# Side chains at the surface of a Hint domain

An arginine sits on a target loop, where an aspartate, a tyrosine and even other arginines from the binder meet it. What does such a surface want from a partner? The target is a Hedgehog/Intein (Hint) domain-containing protein from Rhodovulum, and its partner is a 65-residue minibinder.

Target sequence: MTDPSSIRGFRDCATPPGGSRGWALPGFGPMTRITTDFGDFPAQTLRVGDRVRTRRGPFKRIAWLDRVLLDEGFLALHPEALPVLIRPSAFGAGLPARDVVVSPGQRIHGPRMQPGARPQAAGQLTSGPRIMRKPELVFTYTLFHCDELVDIHVEGLWMPIPPRAPLPSAED

Starting binder: MSYFFDPNAFPSSFLTPAEIEGLKRRQREDNADEPDPDAYVESLFDQFARGEIKFDALYRRRARR

That arginine is the target's Arg47. However believable, the structures and binding effects here are all computed, not measured. Each candidate is compared with the parent sequence, the best design so far.

## 1. L23V

What happens when L23V shortens a side chain in the binder's first helix? The mutation is predicted to be deleterious. Leu23 rests against the target's Phe41 and Thr45, while valine reaches only Phe41, suggesting that leucine fills this space better.

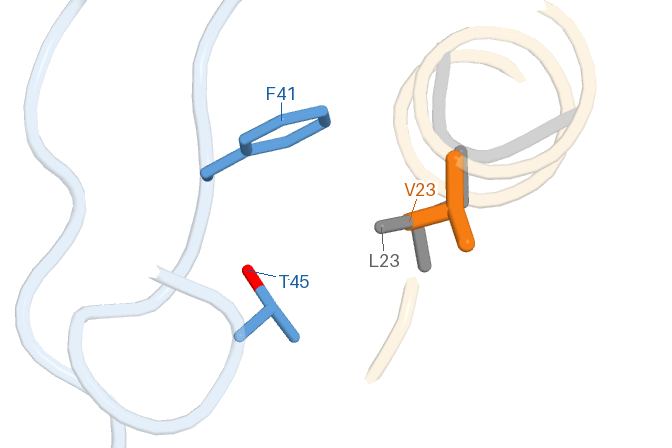
L23V is shown with the old side chain gray, the new one orange, and target Phe41 and Thr45 blue. These views use one predicted model apiece and draw its polar contacts as dashes; the text goes by what most predictions agree on, which may be fewer bonds.

## 2. F14L

How does a binder loop respond when F14L removes an aromatic ring? The predicted effect is beneficial, and this candidate becomes the parent sequence. Leu14 preserves the contact with target Met31 and the backbone hydrogen bond to target Arg33, while binder Pro7 gains a backbone hydrogen bond to target Gln44. The smaller side chain may let the loop settle differently.

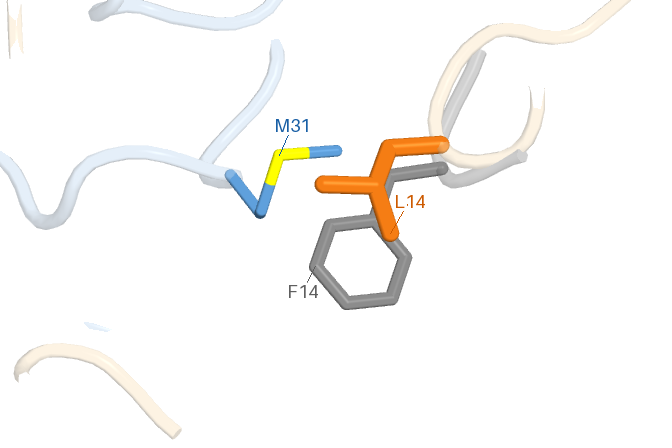
F14L appears beside target Met31.

## 3. P7V

Does exchanging that proline, through P7V, matter? The change is predicted to be neutral, so proline stays. Val7 has no lasting contact with the target, which suggests that the lost bond to Gln44 contributes little.

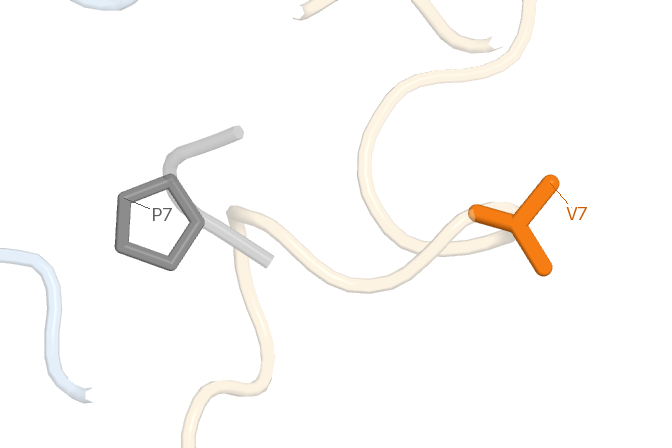
P7V is shown with the old binder overlaid on the new pose and no target residue near enough to draw.

## 4. F4Y

What does a hydroxyl, added by F4Y, do nearby? The prediction is neutral, and the mutation is not kept. Phe4 has no consistent partner, whereas Tyr4 leans on target Leu69. An added contact need not improve a design.

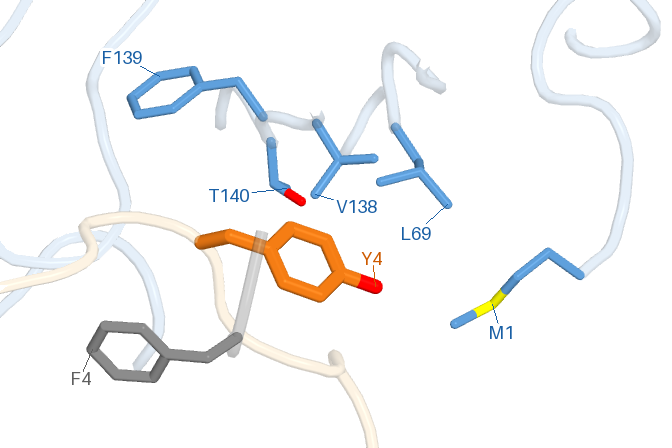
F4Y appears with target Met1, Leu69, Val138, Phe139 and Thr140, the old binder overlaid on the new pose.

## 5. R26L

Can a hydrophobic side chain replace arginine in the first helix? R26L is predicted to be strongly deleterious. Arg26 lies against the target's Phe38, Phe41 and like-charged Arg47, hydrogen-bonds to the Thr45 backbone and forms a salt bridge with Asp50. The candidate cannot be placed reliably, plausibly because leucine lacks both the reach and the polar tip.

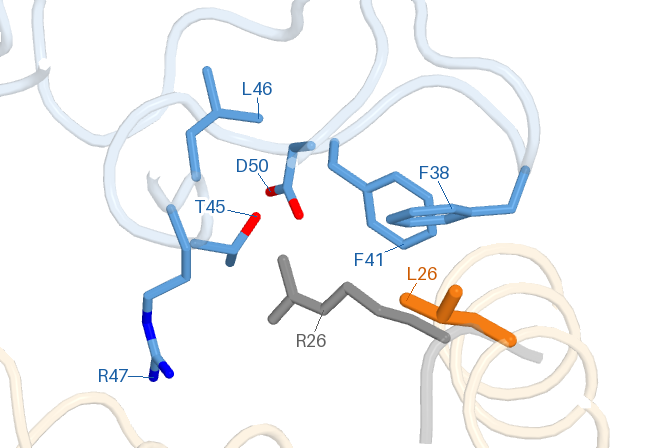
R26L is surrounded by target Phe38, Phe41, Thr45, Leu46, Arg47 and Asp50.

## 6. E29V

What if E29V removes a charge one helical turn along? This is predicted to be neutral, and glutamate remains. Glu29 contacts target Phe38 and pairs with target Arg51, whereas valine merely grazes Phe38. The contacts do not explain why that loss is tolerated.

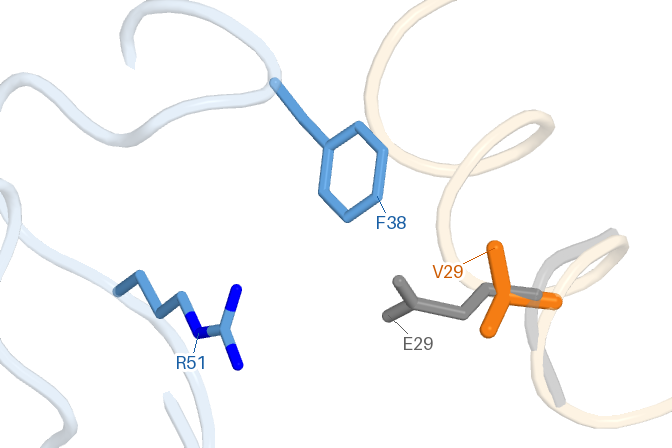
E29V sits near target Phe38 and Arg51.

## 7. E19A

And trimming a glutamate earlier in the helix, with E19A? Here the computed effect is deleterious. Glu19 rests on target Arg33 and Pro42 and forms a salt bridge with the arginine; alanine only skims target Asp40, Phe41 and Pro42. Binder Phe5 gains contact with target Arg67, apparently too little to compensate.

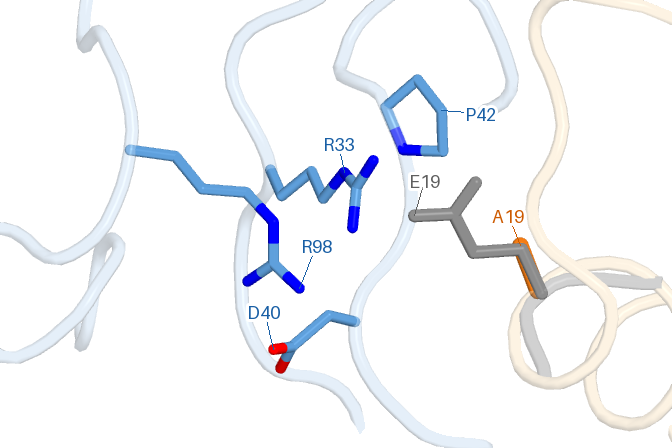
E19A is drawn with target Arg33, Asp40, Pro42 and Arg98.

## 8. L15Y

Does L15Y suit the loop preceding that helix? It is predicted to be highly deleterious. Leu15 nestles against target Pro42, but the tyrosine candidate has no trustworthy pose. The larger, stiffer side chain may not fit.

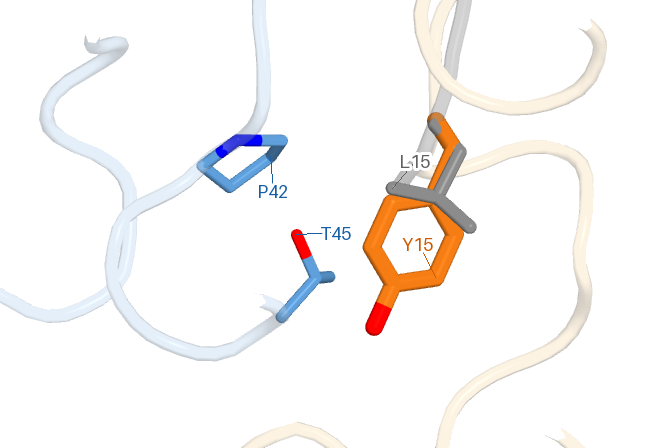
L15Y is superimposed on the earlier design's pose, beside target Pro42 and Thr45.

## 9. N8G

What follows when N8G removes a loop side chain altogether? The mutation is predicted to be beneficial and joins F14L in the parent sequence. Neither asparagine nor glycine steadily touches the target. However, binder Tyr3 and Phe4 now meet target Pro30, and the Tyr3 backbone bonds to target Gln44 while Pro7 lets go. Glycine's backbone freedom may help the chain's beginning lie against the surface.

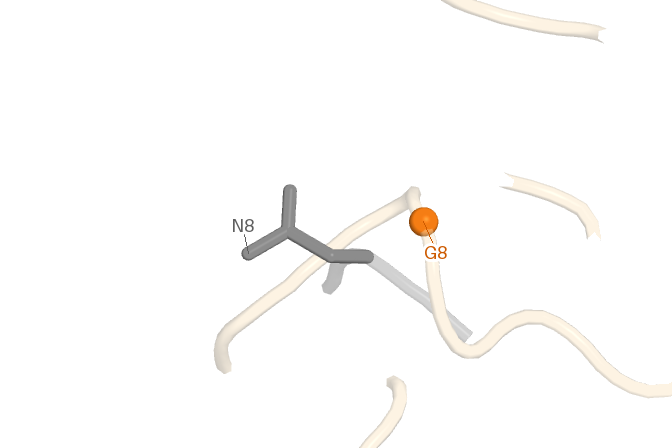
N8G is shown with no target residue close enough to include.

## 10. E29V

How does E29V fare in this new parent sequence? Now it is predicted to be deleterious. Valine again gives up the salt bridge to target Arg51 and only brushes Phe38, and this time binder Arg61 also loses its hydrogen bond to the target's Val48 backbone. A mutation's cost seems to depend on the surrounding sequence.

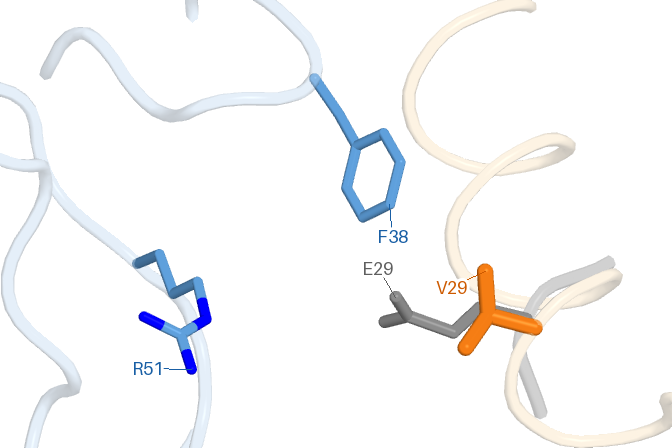
Target Phe38 and Arg51 accompany E29V.

## 11. L23K

Would a longer, charged side chain serve at position 23? For L23K, the prediction is severely deleterious. Lysine keeps the contact with target Phe41 and adds hydrogen bonds to Thr45, but binder Arg26 loses its hold on those same residues. Lysine may compete with its positively charged neighbour.

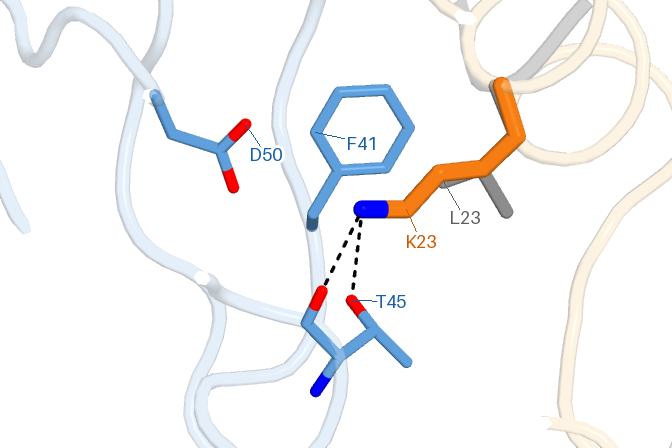
L23K appears with target Phe41, Thr45 and Asp50.

## 12. E29F

What about E29F, which offers the target an aromatic ring? It is predicted to be deleterious. Phe29 retains contact with target Phe38 but cannot form the salt bridge to Arg51, and distant binder Tyr3 loses its contacts. The ring apparently does not make up for the charge.

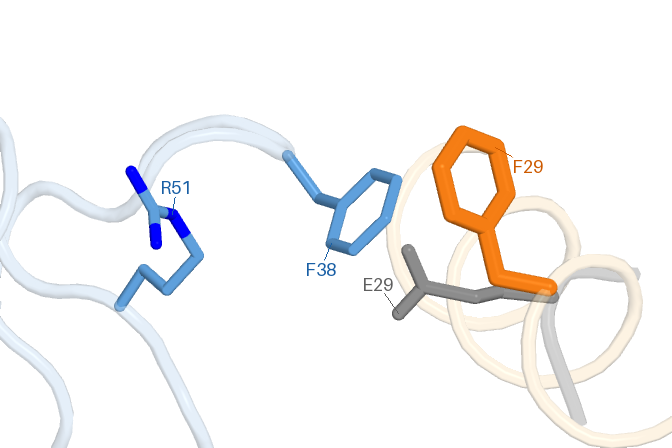
E29F lies beside target Phe38 and Arg51.

## 13. L14Y

What happens when L14Y returns a ring to position 14? A deleterious effect is predicted. Contacts with target Met31 and Arg33 persist, yet binder Tyr3 releases target Pro30 and Gln44, and binder Phe4 leaves target Phe139. Leucine outperforms both aromatics tried, perhaps because bulk here alters how the loop sits.

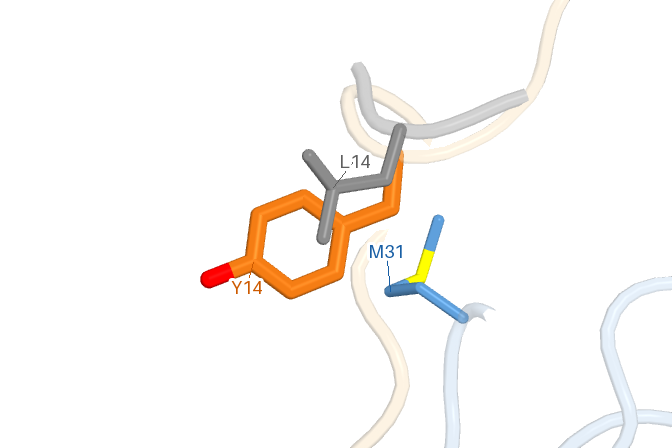
L14Y is shown next to target Met31.

## 14. D30F

Can a ring stand in for the first helix's aspartate? D30F is predicted to be deleterious. Asp30 forms a salt bridge with target Arg47, while phenylalanine finds no stable partner. Binder Asp56 picks up Arg47, but binder Arg26 slips from target Phe41 and Thr45, so the substitute pairing seems insufficient.

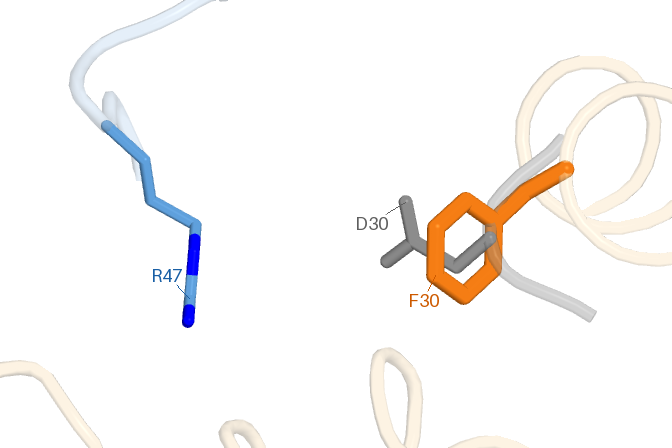
D30F is drawn with target Arg47.

## 15. F55N

How does the third helix take the polar mutation F55N? The predicted result is strongly deleterious. Phe55 presses against target Thr45; asparagine makes no lasting contact, and binder Tyr59 loses its grip on target Leu46. The ring may both cover the threonine and help position its own helix.

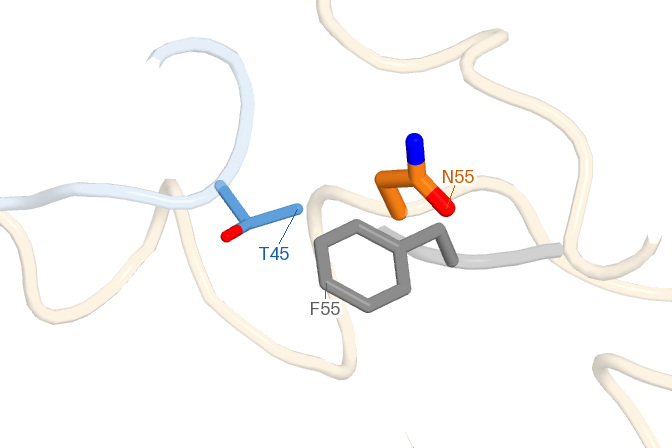
F55N appears near target Thr45.

## 16. E29W

What does the largest ring do at position 29? E29W is predicted to be deleterious. Despite its size, tryptophan scarcely reaches target Phe38, and the Arg51 salt bridge is gone. Binder Tyr59 also loses contacts with target Leu46 and Arg47. In this parent sequence, the acid's charge appears more useful than hydrophobic bulk.

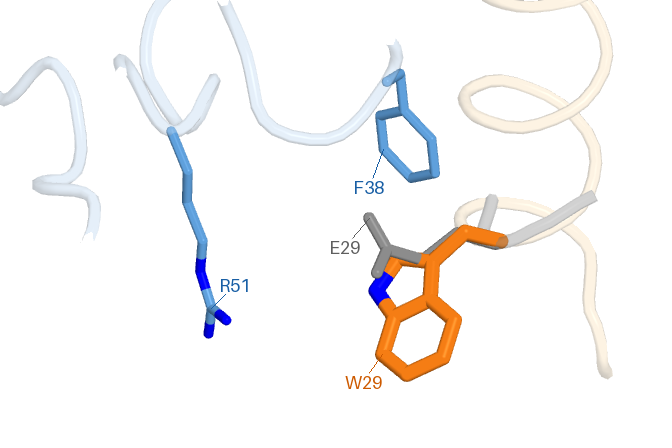
E29W is pictured with target Phe38 and Arg51.

## 17. Y3S

Does size matter near the binder's N-terminus, where Y3S keeps a hydroxyl but drops the ring? The modelled effect is deleterious. Tyr3 lies on target Pro30 and bonds through its backbone to Gln44, whereas serine only grazes target Val138. The ring probably helps hold that backbone in place.

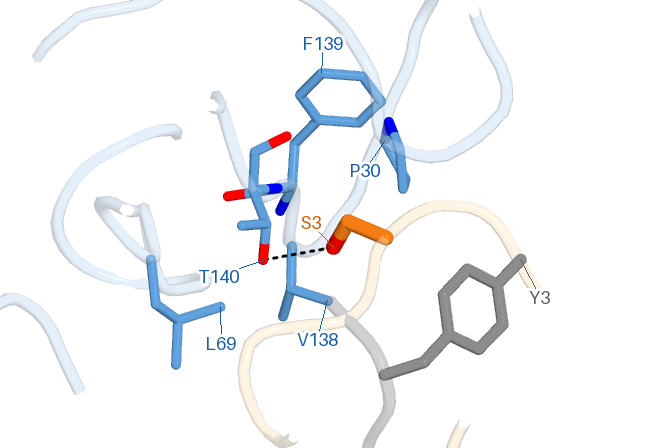
Y3S appears with target Pro30, Leu69, Val138, Phe139 and Thr140, the old binder overlaid on the new pose.

## 18. Y59E

What if Y59E puts an acid in the third helix? This is predicted to be deleterious. Glutamate gains a salt bridge with target Arg47, but sacrifices tyrosine's spread across target Thr45, Leu46 and Arg47, along with hydrogen bonds to Leu46, Arg47 and Arg67. That broad fit seems worth more than the charge pair.

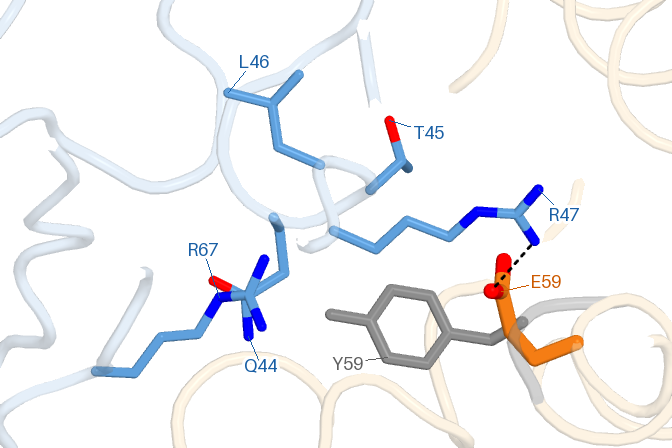
Y59E is shown among target Gln44, Thr45, Leu46, Arg47 and Arg67.

## 19. E19N

Can a polar but uncharged residue serve at position 19? E19N is predicted to be highly deleterious. Glu19 forms salt bridges with target Arg33 and Arg98, while the asparagine candidate yields no dependable pose. Together with alanine, this points to a need for charge and reach, though the contacts do not explain why asparagine costs more.

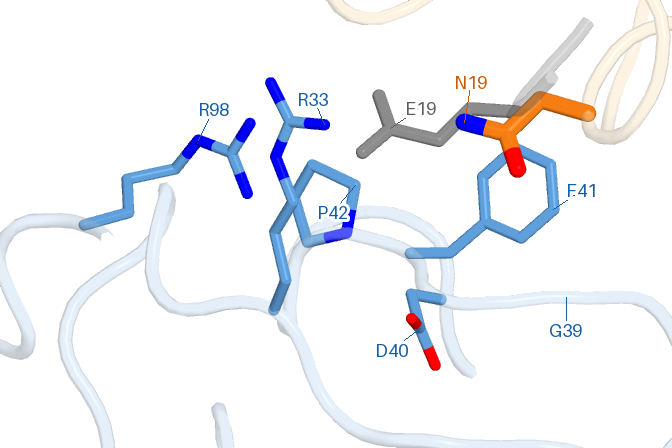
E19N is drawn with target Arg33, Gly39, Asp40, Phe41, Pro42 and Arg98.

## What does this target want?

The best design carries F14L and N8G. It is predicted to be far better than the start, and its interface is modelled with confidence.

Final binder: MSYFFDPGAFPSSLLTPAEIEGLKRRQREDNADEPDPDAYVESLFDQFARGEIKFDALYRRRARR

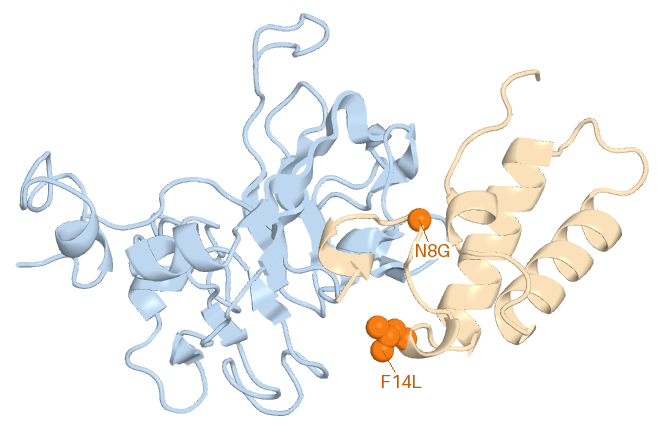
The final complex shows the target in pale blue, the binder in pale orange and the changes F14L and N8G as orange spheres.

The predictions favor complementary charges along the binder's first helix: Glu19 for target Arg33 and Arg98, Arg26 for target Asp50, Asp30 for target Arg47 and, at least once Gly8 is present, Glu29 for target Arg51.

They also favor leucines at binder positions 14, 15 and 23, against target Met31, Pro42 and Phe41 respectively. Rings are preferred at binder Tyr3, over target Pro30, and at Phe55 and Tyr59, along the target stretch from Thr45 to Arg47. Glycine at binder position 8 appears to help indirectly.

They disfavor aromatic bulk at binder positions 14 and 15, a shorter or positively charged side chain at 23, and trading Tyr59 for a salt bridge. The largest predicted losses come from asparagine at 19 or 55, leucine at 26, lysine at 23 and tyrosine at 15.